A binder to this site on the signal recognition particle 19 kDa protein of Methanobrevibacter faces a largely helical surface in which a few hydrophobic side chains lie among many polar and charged ones. The chemical problem is to cover the nonpolar patches while finding partners for the polar groups that lose contact with water. All structures and outcomes described here are computed, and none is measured in an experiment.

Target sequence: MKDVMIWPIYLDAEKSLNEGRKISKEYAILEPRIKEIVKATQRLKYKYYAEEDKAYPGEWYNKSGRIIITSDDSKKEILINLSNTIKQMRKNKKNNRHNKKDKKARKRR

Starting nanobody (VHH) sequence: QVQLVESGGGLVQAGGSLRLSCAASGFTFRYNWMYWYRQAPGKEREWVAAIFPSRGITEYADSVKGRFTISRDNAKNTVYLQMNSLKPEDTAVYYCYVYVGGDYWGQGTQVTVSA

The predicted pose of the binder on its target:
Amino acid sequence: MKDVMIWPIYLDAEKSLNEGRKISKEYAILEPRIKEIVKATQRLKYKYYAEEDKAYPGEWYNKSGRIIITSDDSKKEILINLSNTIKQMRKNKKNNRHNKKDKKARKRR
Amino acid sequence: QVQLVESGGGLVQAGGSLRLSCAASGFTFRYNWMYWYRQAPGKEREWVAAIFPSRGITEYADSVKGRFTISRDNAKNTVYLQMNSLKPEDTAVYYCYVYVGGDYWGQGTQVTVSA
């Protein structure tokens, strides 16, 4: 097993490869956030720790955070696994917001 | 285009077992979460189980944990649901589901558990 350092920019569909993206746009997501990455990491049961106050080199204004994952999986596999899981989690969040609105409306009457 | 086709449903007595299959096509199966849902008459569709392509990651609704096992064969693009110790409350139409830029459902397979 080895430690793999992961920055949110690695998953970012709005960044070029030269800017820091590490997976093809097909697998990338818009505006990846460290808290989403942590939750996806937990759901996939990776051993990890997070450093939420770190900034990616070249984006010193942006304290995006980073995560360190200990795994035998390759960096590319980890990035794709995280990105696809975040996509699923974002879909569930959207559904939960609609359900909350429906429940809230019923409770008001 | 994304297609999901369930099979393996039927009539079974309480305490019995069934194995459902879902043949998937039209998307990159090996990278995507796959899900089983069910819908009993007069009820909302409810989540049953989820499986990730790797790492042995499976998740179950409390009502089926310990009795149902979700599995997948990535070479065959197929997801399975082994249902053991079936109860009348498990009677429902079972649906395979994937989210791949959109919601995709199979047509469902009927499972009926008689007392």
């Amino acid at each position: 097993m080895k430690d793999v350092m992961i920055w949110p920019i690695y998953l970012d569909a709005e960044k070029s490869l030269n800017e820091g993206r590490k997976i093809s746009k097909e697998y990338a997501i818009l505006e990846p956030r460290i808290k989403e990455i942590v939750k996806a990491t937990q759901r996939l049961k990776y051993k990890y720790y997070a450093e939420e106050d770190k900034a990616y080199p070249g984006e010193w204004y942006n304290k995006s955070g980073r995560i360190i994952i200990t795994s035998d999986d390759s960096k590319k596999e980890i990035l794709i696994n995280l990105s696809n899981t975040i996509k699923q989690m974002r879909k569930n969040k959207k559904n939960n917001r609609h359900n909350k609105k429906d429940k809230k409306a019923r409770k008001r009457r | 285009q994304v297609q999901l086709v369930e099979s393996g449903g039927g009539l079974v007595q309480a305490g019995g077992s069934l194995r459902l299959s879902c043949a998937a096509s039209g998307f990159t199966f090996r990278y995507n979460w796959m899900y089983w849902y069910r819908q009993a008459p007069g009820k909302e569709r409810e989540w049953v189980a989820a499986i990730f392509p790797s790492r042995g990651i499976t998740e179950y609704a409390d009502s089926v944990k310990g009795r149902f096992t979700i599995s997948r064969d990535n070479a065959k693009n197929t997801v399975y649901l082994q249902m053991n110790s079936l109860k009348p409350e498990d009677t429902a139409v079972y649906y395979c589901y994937v989210y791949v830029g959109g919601d995709y459902w199979g047509q469902g397979t009927q499972v009926t558990v008689s007392a």

Residues are numbered sequentially along each chain rather than by an antibody scheme. Every mutation is in the nanobody, and each trial is built on and compared with the current lead, initially the starting design.

## Trial 1

Tyr31Leu in CDR1, together with Ser54Gly in CDR2, is predicted to be severely damaging. In the starting design, Tyr31 rests against the target's Tyr27 and Ile80 and makes a backbone hydrogen bond to Asn84, while Ser54 only grazes target Asn81. The variant has no reliably modelled binding mode. Losing the aromatic ring or loosening CDR2 with glycine could be responsible.

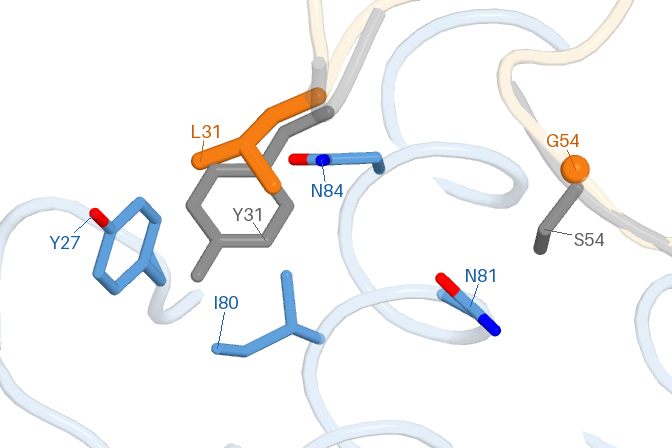
Tyr31Leu and Ser54Gly near target Tyr27, Ile80, Asn81 and Asn84, with old side chains gray, new ones orange and target residues blue. These views use one predicted model apiece and draw its polar contacts as dashes; the text goes by what most predictions agree on, which may be fewer bonds.

## Trial 2

With Arg55Gln in CDR2, predicted affinity is far lower. Arg55 hydrogen-bonds to the backbone of target Leu44 and Lys45, lies against Tyr46 and forms a salt bridge with Asp73. Glutamine can donate hydrogen bonds but is shorter and uncharged, which may explain why the complex can no longer be modelled with confidence.

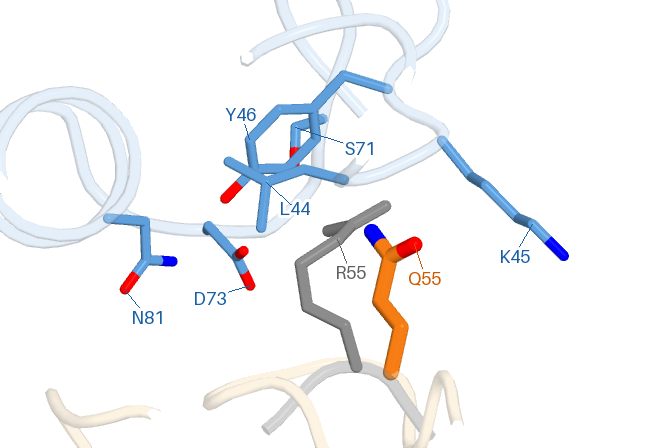
Arg55Gln with target Leu44, Lys45, Tyr46 and Asp73.

## Trial 3

The variant carrying Arg55Pro and the CDR3 mutation Tyr97Trp is expected to be a much weaker binder, and its placement is uncertain. Proline offers neither a charge for target Asp73 nor donors for the target backbone, and it constrains the loop. Tyr97 has only marginal contact with target Lys91, so the arginine is the likelier cause, although the effects are not separated.

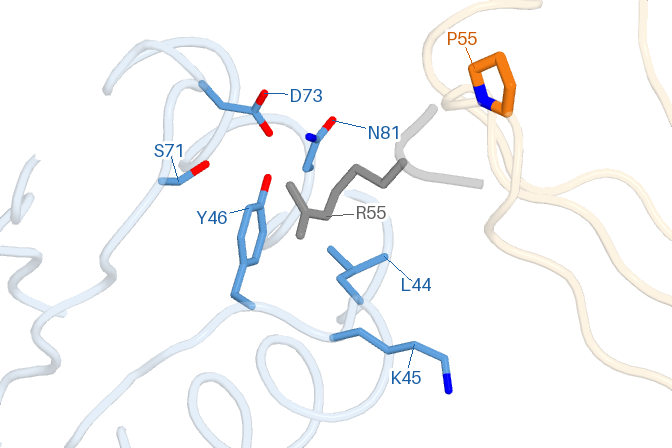
Arg55Pro, overlaid on the earlier design's pose, near target Leu44, Lys45, Tyr46 and Asp73.

## Trial 4

Combining Tyr97Ile and Asp103Leu in CDR3 is predicted to be very harmful. In the current lead, Asp103 forms a salt bridge with target Lys91, which Tyr97 merely brushes. Neither aliphatic replacement can complement the lysine's charge, a possible reason that no dependable binding geometry emerges.

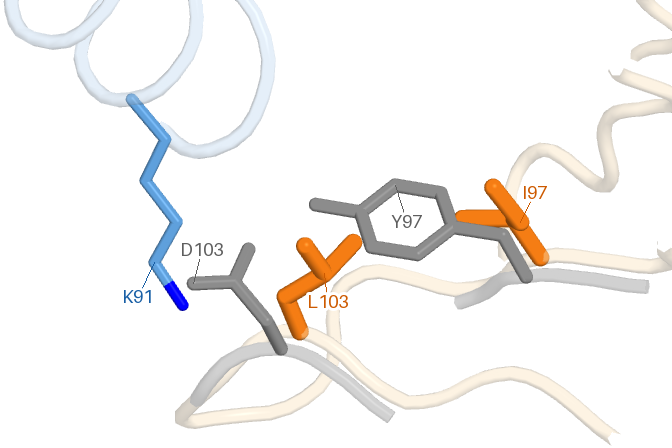
Tyr97Ile and Asp103Leu beside target Lys91.

## Trial 5

Thr28Ser in CDR1 is predicted to be advantageous, and this variant becomes the current lead. The mutation removes a methyl group while keeping the hydroxyl. Neither residue touches the target consistently, so direct contacts do not explain the gain.

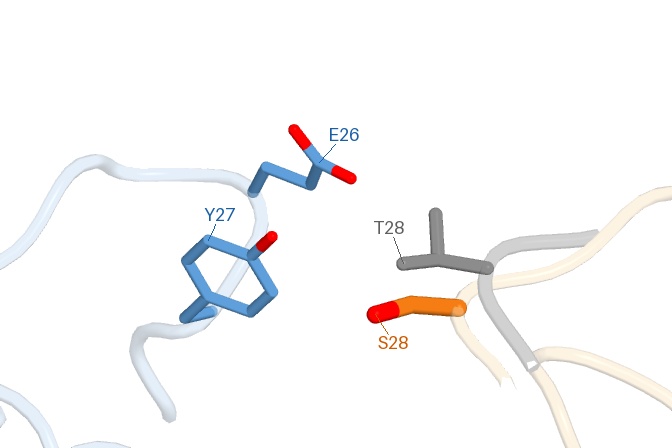
Thr28Ser near target Glu26 and Tyr27.

## Trial 6

Glu59Trp in CDR2 gives a much lower predicted affinity. Glu59 forms a salt bridge with target Arg43, whereas the tryptophan variant cannot be placed reliably. An indole can stack against arginine in principle, but here it apparently cannot stand in for the carboxylate.

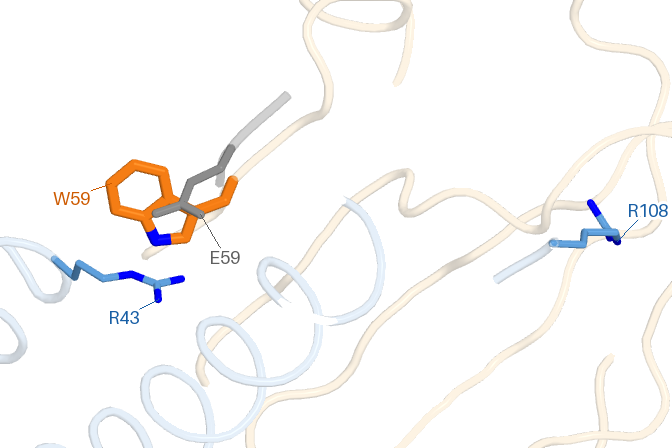
Glu59Trp near target Arg43 and Arg108.

## Trial 7

Trp33Ile in CDR1 plus Arg55Tyr is predicted to be highly damaging. Trp33 lies against target Arg43, Thr85 and Gln88 and hydrogen-bonds to Thr85, while isoleucine is smaller and has no side-chain donor. Tyrosine at 55 also gives up the charge that pairs with target Asp73. Either change could account for the poorly defined complex.

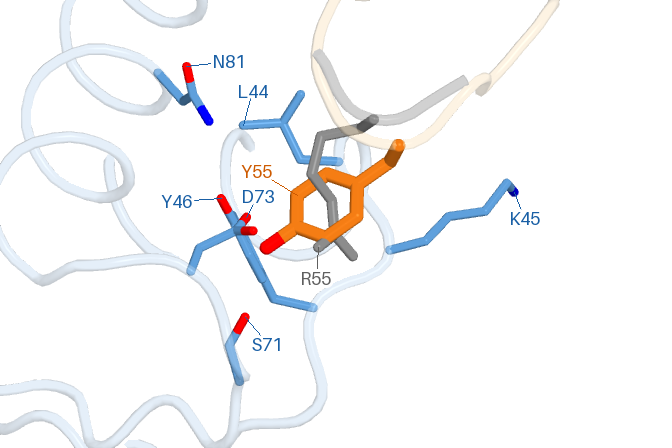
Arg55Tyr, superimposed on the earlier design's pose, with target Leu44, Lys45, Tyr46 and Asp73.

## Trial 8

Phe52Leu and Ile57Val, both in CDR2, yield what is expected to be a far weaker binder. Phe52 contacts target Leu44 and Asn81, but Leu52 keeps only Leu44. Ile57 contacts Leu44 and Lys45, but Val57 keeps only Lys45. Shrinking both side chains may leave this patch poorly covered, despite new contacts from binder Ser28 and Tyr31 to target Tyr27.

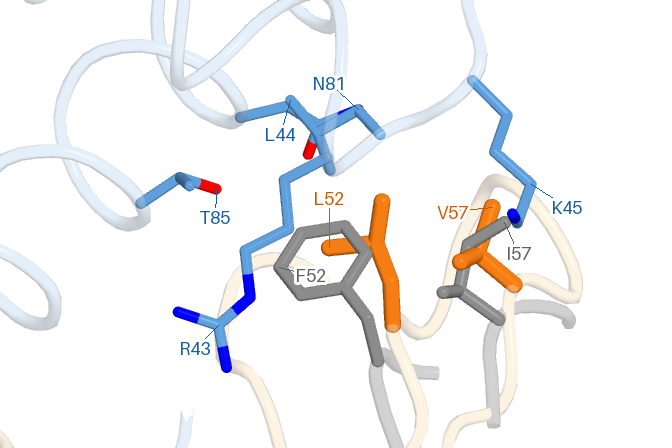
Phe52Leu and Ile57Val around target Leu44, Lys45 and Asn81.

## Trial 9

Glu59Tyr is predicted to be strongly harmful. Like tryptophan, tyrosine removes the negative charge facing target Arg43 and leaves the binding mode unresolved. This suggests that the salt bridge matters, although both replacements are also bulkier than glutamate.

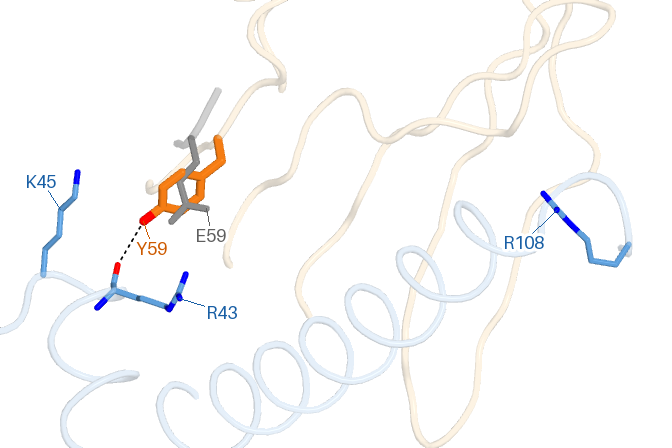
Glu59Tyr near target Arg43, Lys45 and Arg108.

## Trial 10

Predicted affinity falls sharply when Trp33Gln is paired with Tyr99Glu in CDR3. Trp33 covers target Arg43, Thr85 and Gln88, and Tyr99 lies along Gln88 and Lys91 with a backbone hydrogen bond to Gln88. No trustworthy arrangement is found for the variant. Flexible polar side chains may be poor substitutes for these broad rings, even though glutamate could in principle pair with Lys91.

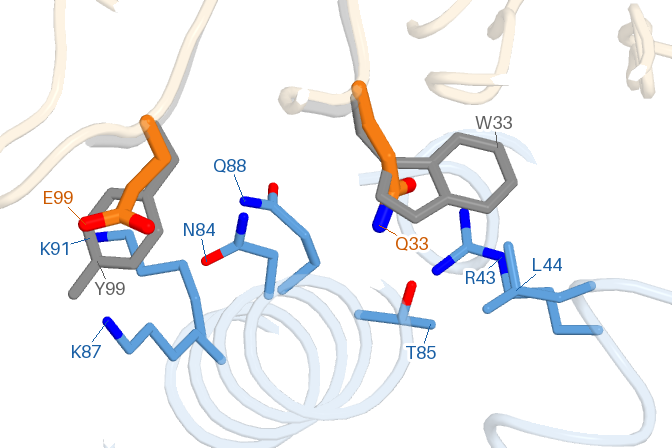
Trp33Gln and Tyr99Glu, laid onto the earlier design's pose, near target Arg43, Thr85, Gln88 and Lys91.

## Trial 11

Asp103Gln is expected to make a much weaker binder. The glutamine still touches target Lys91, but the salt bridge is gone, and an added contact between binder Tyr31 and target Tyr27 does not compensate. Negative charge therefore seems to be what position 103 contributes, consistent with the leucine variant in trial 4.

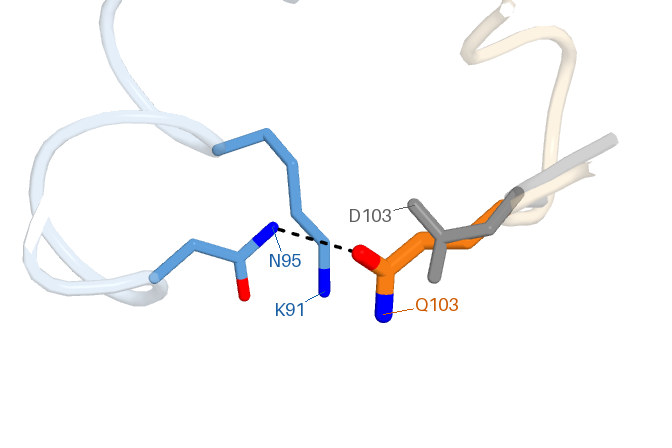
Asp103Gln with target Lys91 and Asn95.

## Trial 12

Phe52Leu alone is predicted to be damaging, though less so than the pair in trial 8. The leucine contacts target Arg43 instead of Leu44 and Asn81, and binder Ser28 gains a hydrogen bond to target Tyr27. The larger, flat phenyl ring probably spans Leu44 and Asn81 better than a branched chain can.

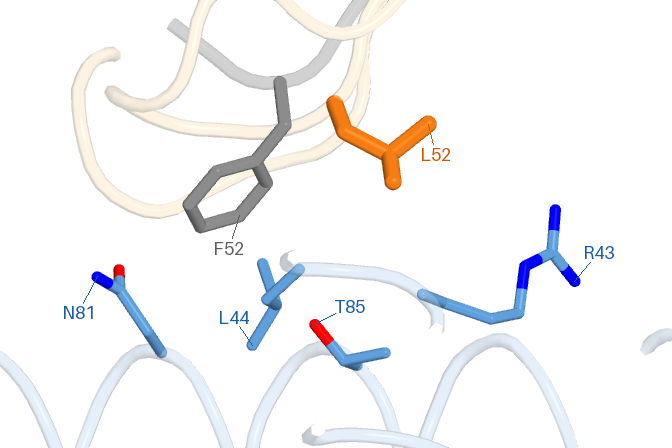
Phe52Leu among target Arg43, Leu44, Asn81 and Thr85.

## Trial 13

With Ile57Val alone, predicted affinity is much higher, and the variant becomes the current lead, retaining Ser28. Valine preserves the contacts with target Leu44 and Lys45. Elsewhere, binder Tyr31 now touches and hydrogen-bonds to target Glu77, and binder Tyr35 gains a hydrogen bond to target Arg43.

The smaller side chain may let the nanobody settle into a better position. Since the same mutation is part of the damaging pair in trial 8, its benefit appears to depend on keeping Phe52.

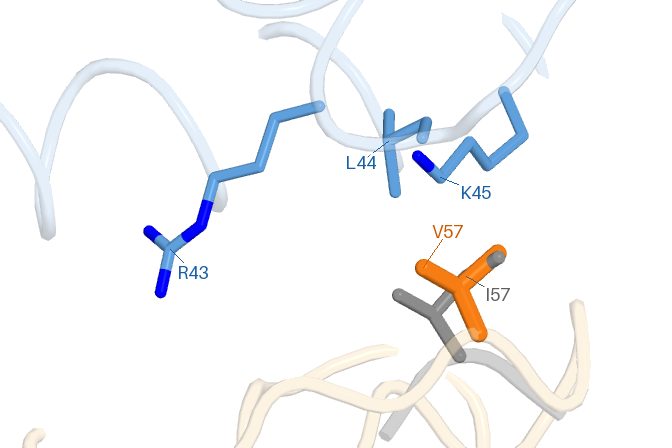
Ile57Val beside target Arg43, Leu44 and Lys45.

## Trial 14

Ser54Gln is predicted to be tolerated, with essentially no net change, and is not adopted. Where serine scarcely reaches target Asn81, the longer glutamine hydrogen-bonds to Asp73 and Asn81. Binder Tyr31, however, loses its close fit against target Glu77. That loss, or the cost of removing water from polar groups, may offset the new bonds.

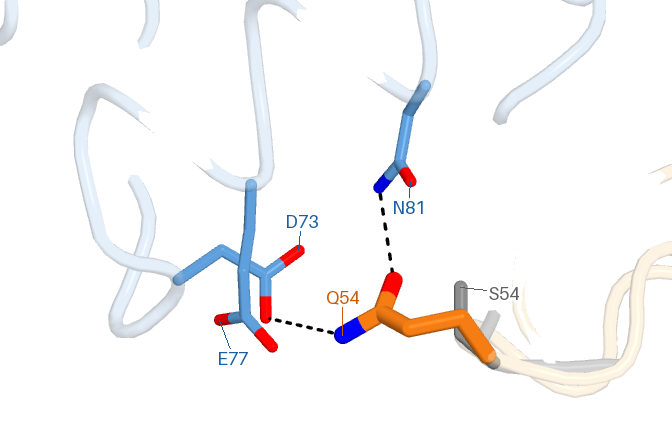
Ser54Gln with target Asp73, Glu77 and Asn81.

## Trial 15

Met34Ile in CDR1 is predicted to be harmless but brings no clear gain, so the current lead keeps methionine. Neither side chain has a persistent contact with the target, which fits a conservative hydrophobic exchange outside the interface.

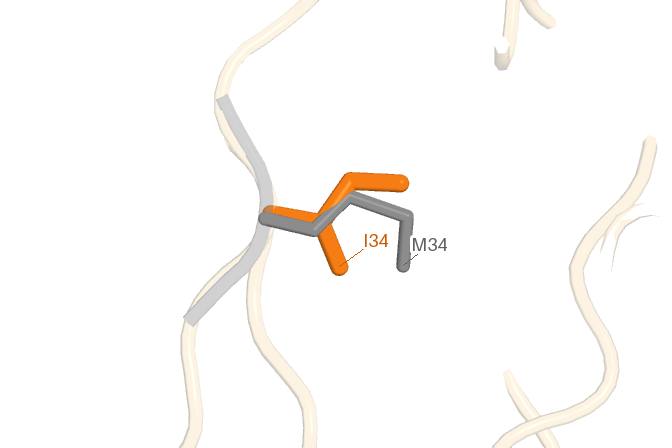
Met34Ile, with no target residue close enough to be drawn.

## Trial 16

Arg55Tyr, now on its own, is predicted to be severely damaging. Arginine's bonds to target Asp73 and the Leu44 and Lys45 backbone give way to a complex with no dependable orientation. A ring might suit target Tyr46, but the glutamine and tyrosine results together suggest that this position needs arginine's combination of reach, donors and positive charge.

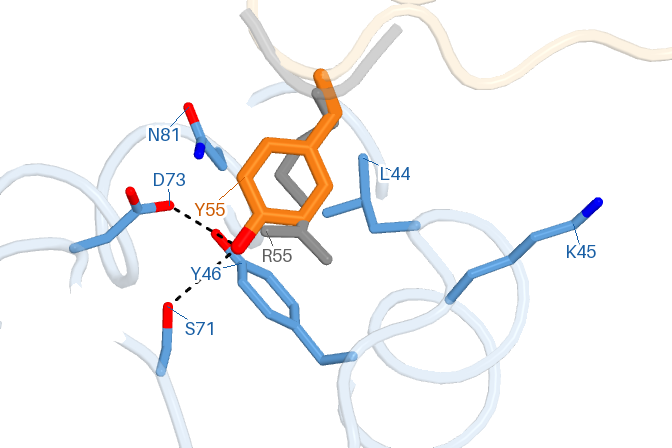
Arg55Tyr near target Leu44, Lys45, Tyr46 and Asp73.

## Trial 17

A far weaker binder is expected from Tyr31Gly with Trp33Tyr. In the current lead, Tyr31 contacts target Glu77, Ile80 and Asn84, while Trp33 rests on Arg43, Leu44 and Thr85 and hydrogen-bonds to Thr85. Glycine removes a side chain entirely, and tyrosine has a smaller ring than tryptophan, with a differently placed donor. The variant's position on the target is uncertain, and neither mutation can be singled out.

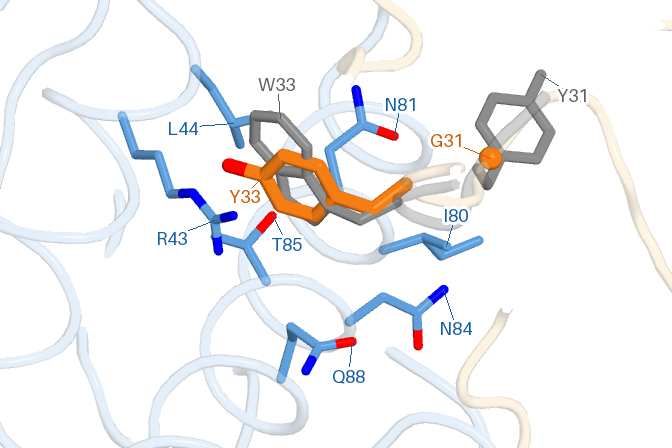
Tyr31Gly and Trp33Tyr, overlaid on the earlier design's pose, near target Arg43, Leu44, Ile80, Asn84 and Thr85.

## Trial 18

Asn32Tyr in CDR1, combined with Ser54Gln, is predicted to be helpful, and both mutations enter the current lead. Tyr32 lies against target Asn84, which Asn32 only skims, and Gln54 again hydrogen-bonds to Asp73 and Asn81. Binder Ser28 gains a hydrogen bond to target Tyr27, while Tyr31 loses its fit against Glu77 and Tyr35 its hydrogen bond to Gln88.

Because Ser54Gln alone is neutral, the gain probably involves the added ring at position 32, either by itself or in concert with Gln54.

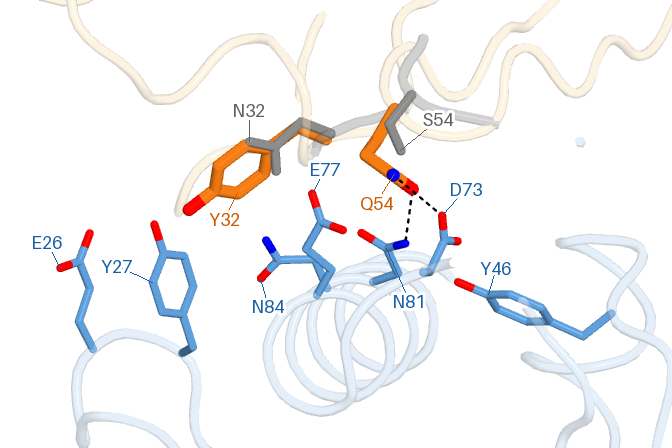
Asn32Tyr and Ser54Gln near target Tyr27, Asp73, Asn81 and Asn84.

## The final design and the target's preferences

The best design overall carries Thr28Ser, Asn32Tyr, Ser54Gln and Ile57Val. Its interface is modelled with confidence, and its predicted affinity is much higher than that of the starting nanobody.

Final sequence: QVQLVESGGGLVQAGGSLRLSCAASGFSFRYYWMYWYRQAPGKEREWVAAIFPQRGVTEYADSVKGRFTISRDNAKNTVYLQMNSLKPEDTAVYYCYVYVGGDYWGQGTQVTVSA

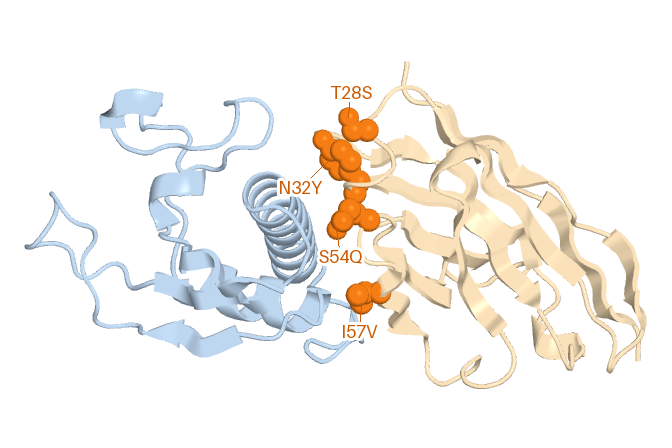
The whole final complex, with the target pale blue, the binder pale orange and side chains that differ from the start shown as orange spheres.

The predictions favor a binder that matches the target's charges position by position: Arg55 for target Asp73 and the nearby backbone, Glu59 for Arg43, and Asp103 for Lys91. The final model also pairs binder Arg30 with target Glu77 and sets framework Trp47 against target Arg109, though no trial tests either contact.

Among these charges, the predictions favor aromatic coverage, with Phe52 over target Leu44 and Asn81 and the compact Val57 against Leu44 and Lys45. Binder Tyr31 on Ile80, Tyr32 on Asn84, Trp33 on Arg43, Leu44 and Thr85, and Tyr99 on Lys91 also appear worth keeping, although these positions are only changed in pairs. At the margins, serine is preferred to threonine at 28, position 54 accepts serine or glutamine, and position 34 accepts methionine or isoleucine.

The changes to avoid, according to the predictions, are neutral replacements at 55, 59 or 103, loss of the interface's aromatic rings, and shrinking positions 52 and 57 together.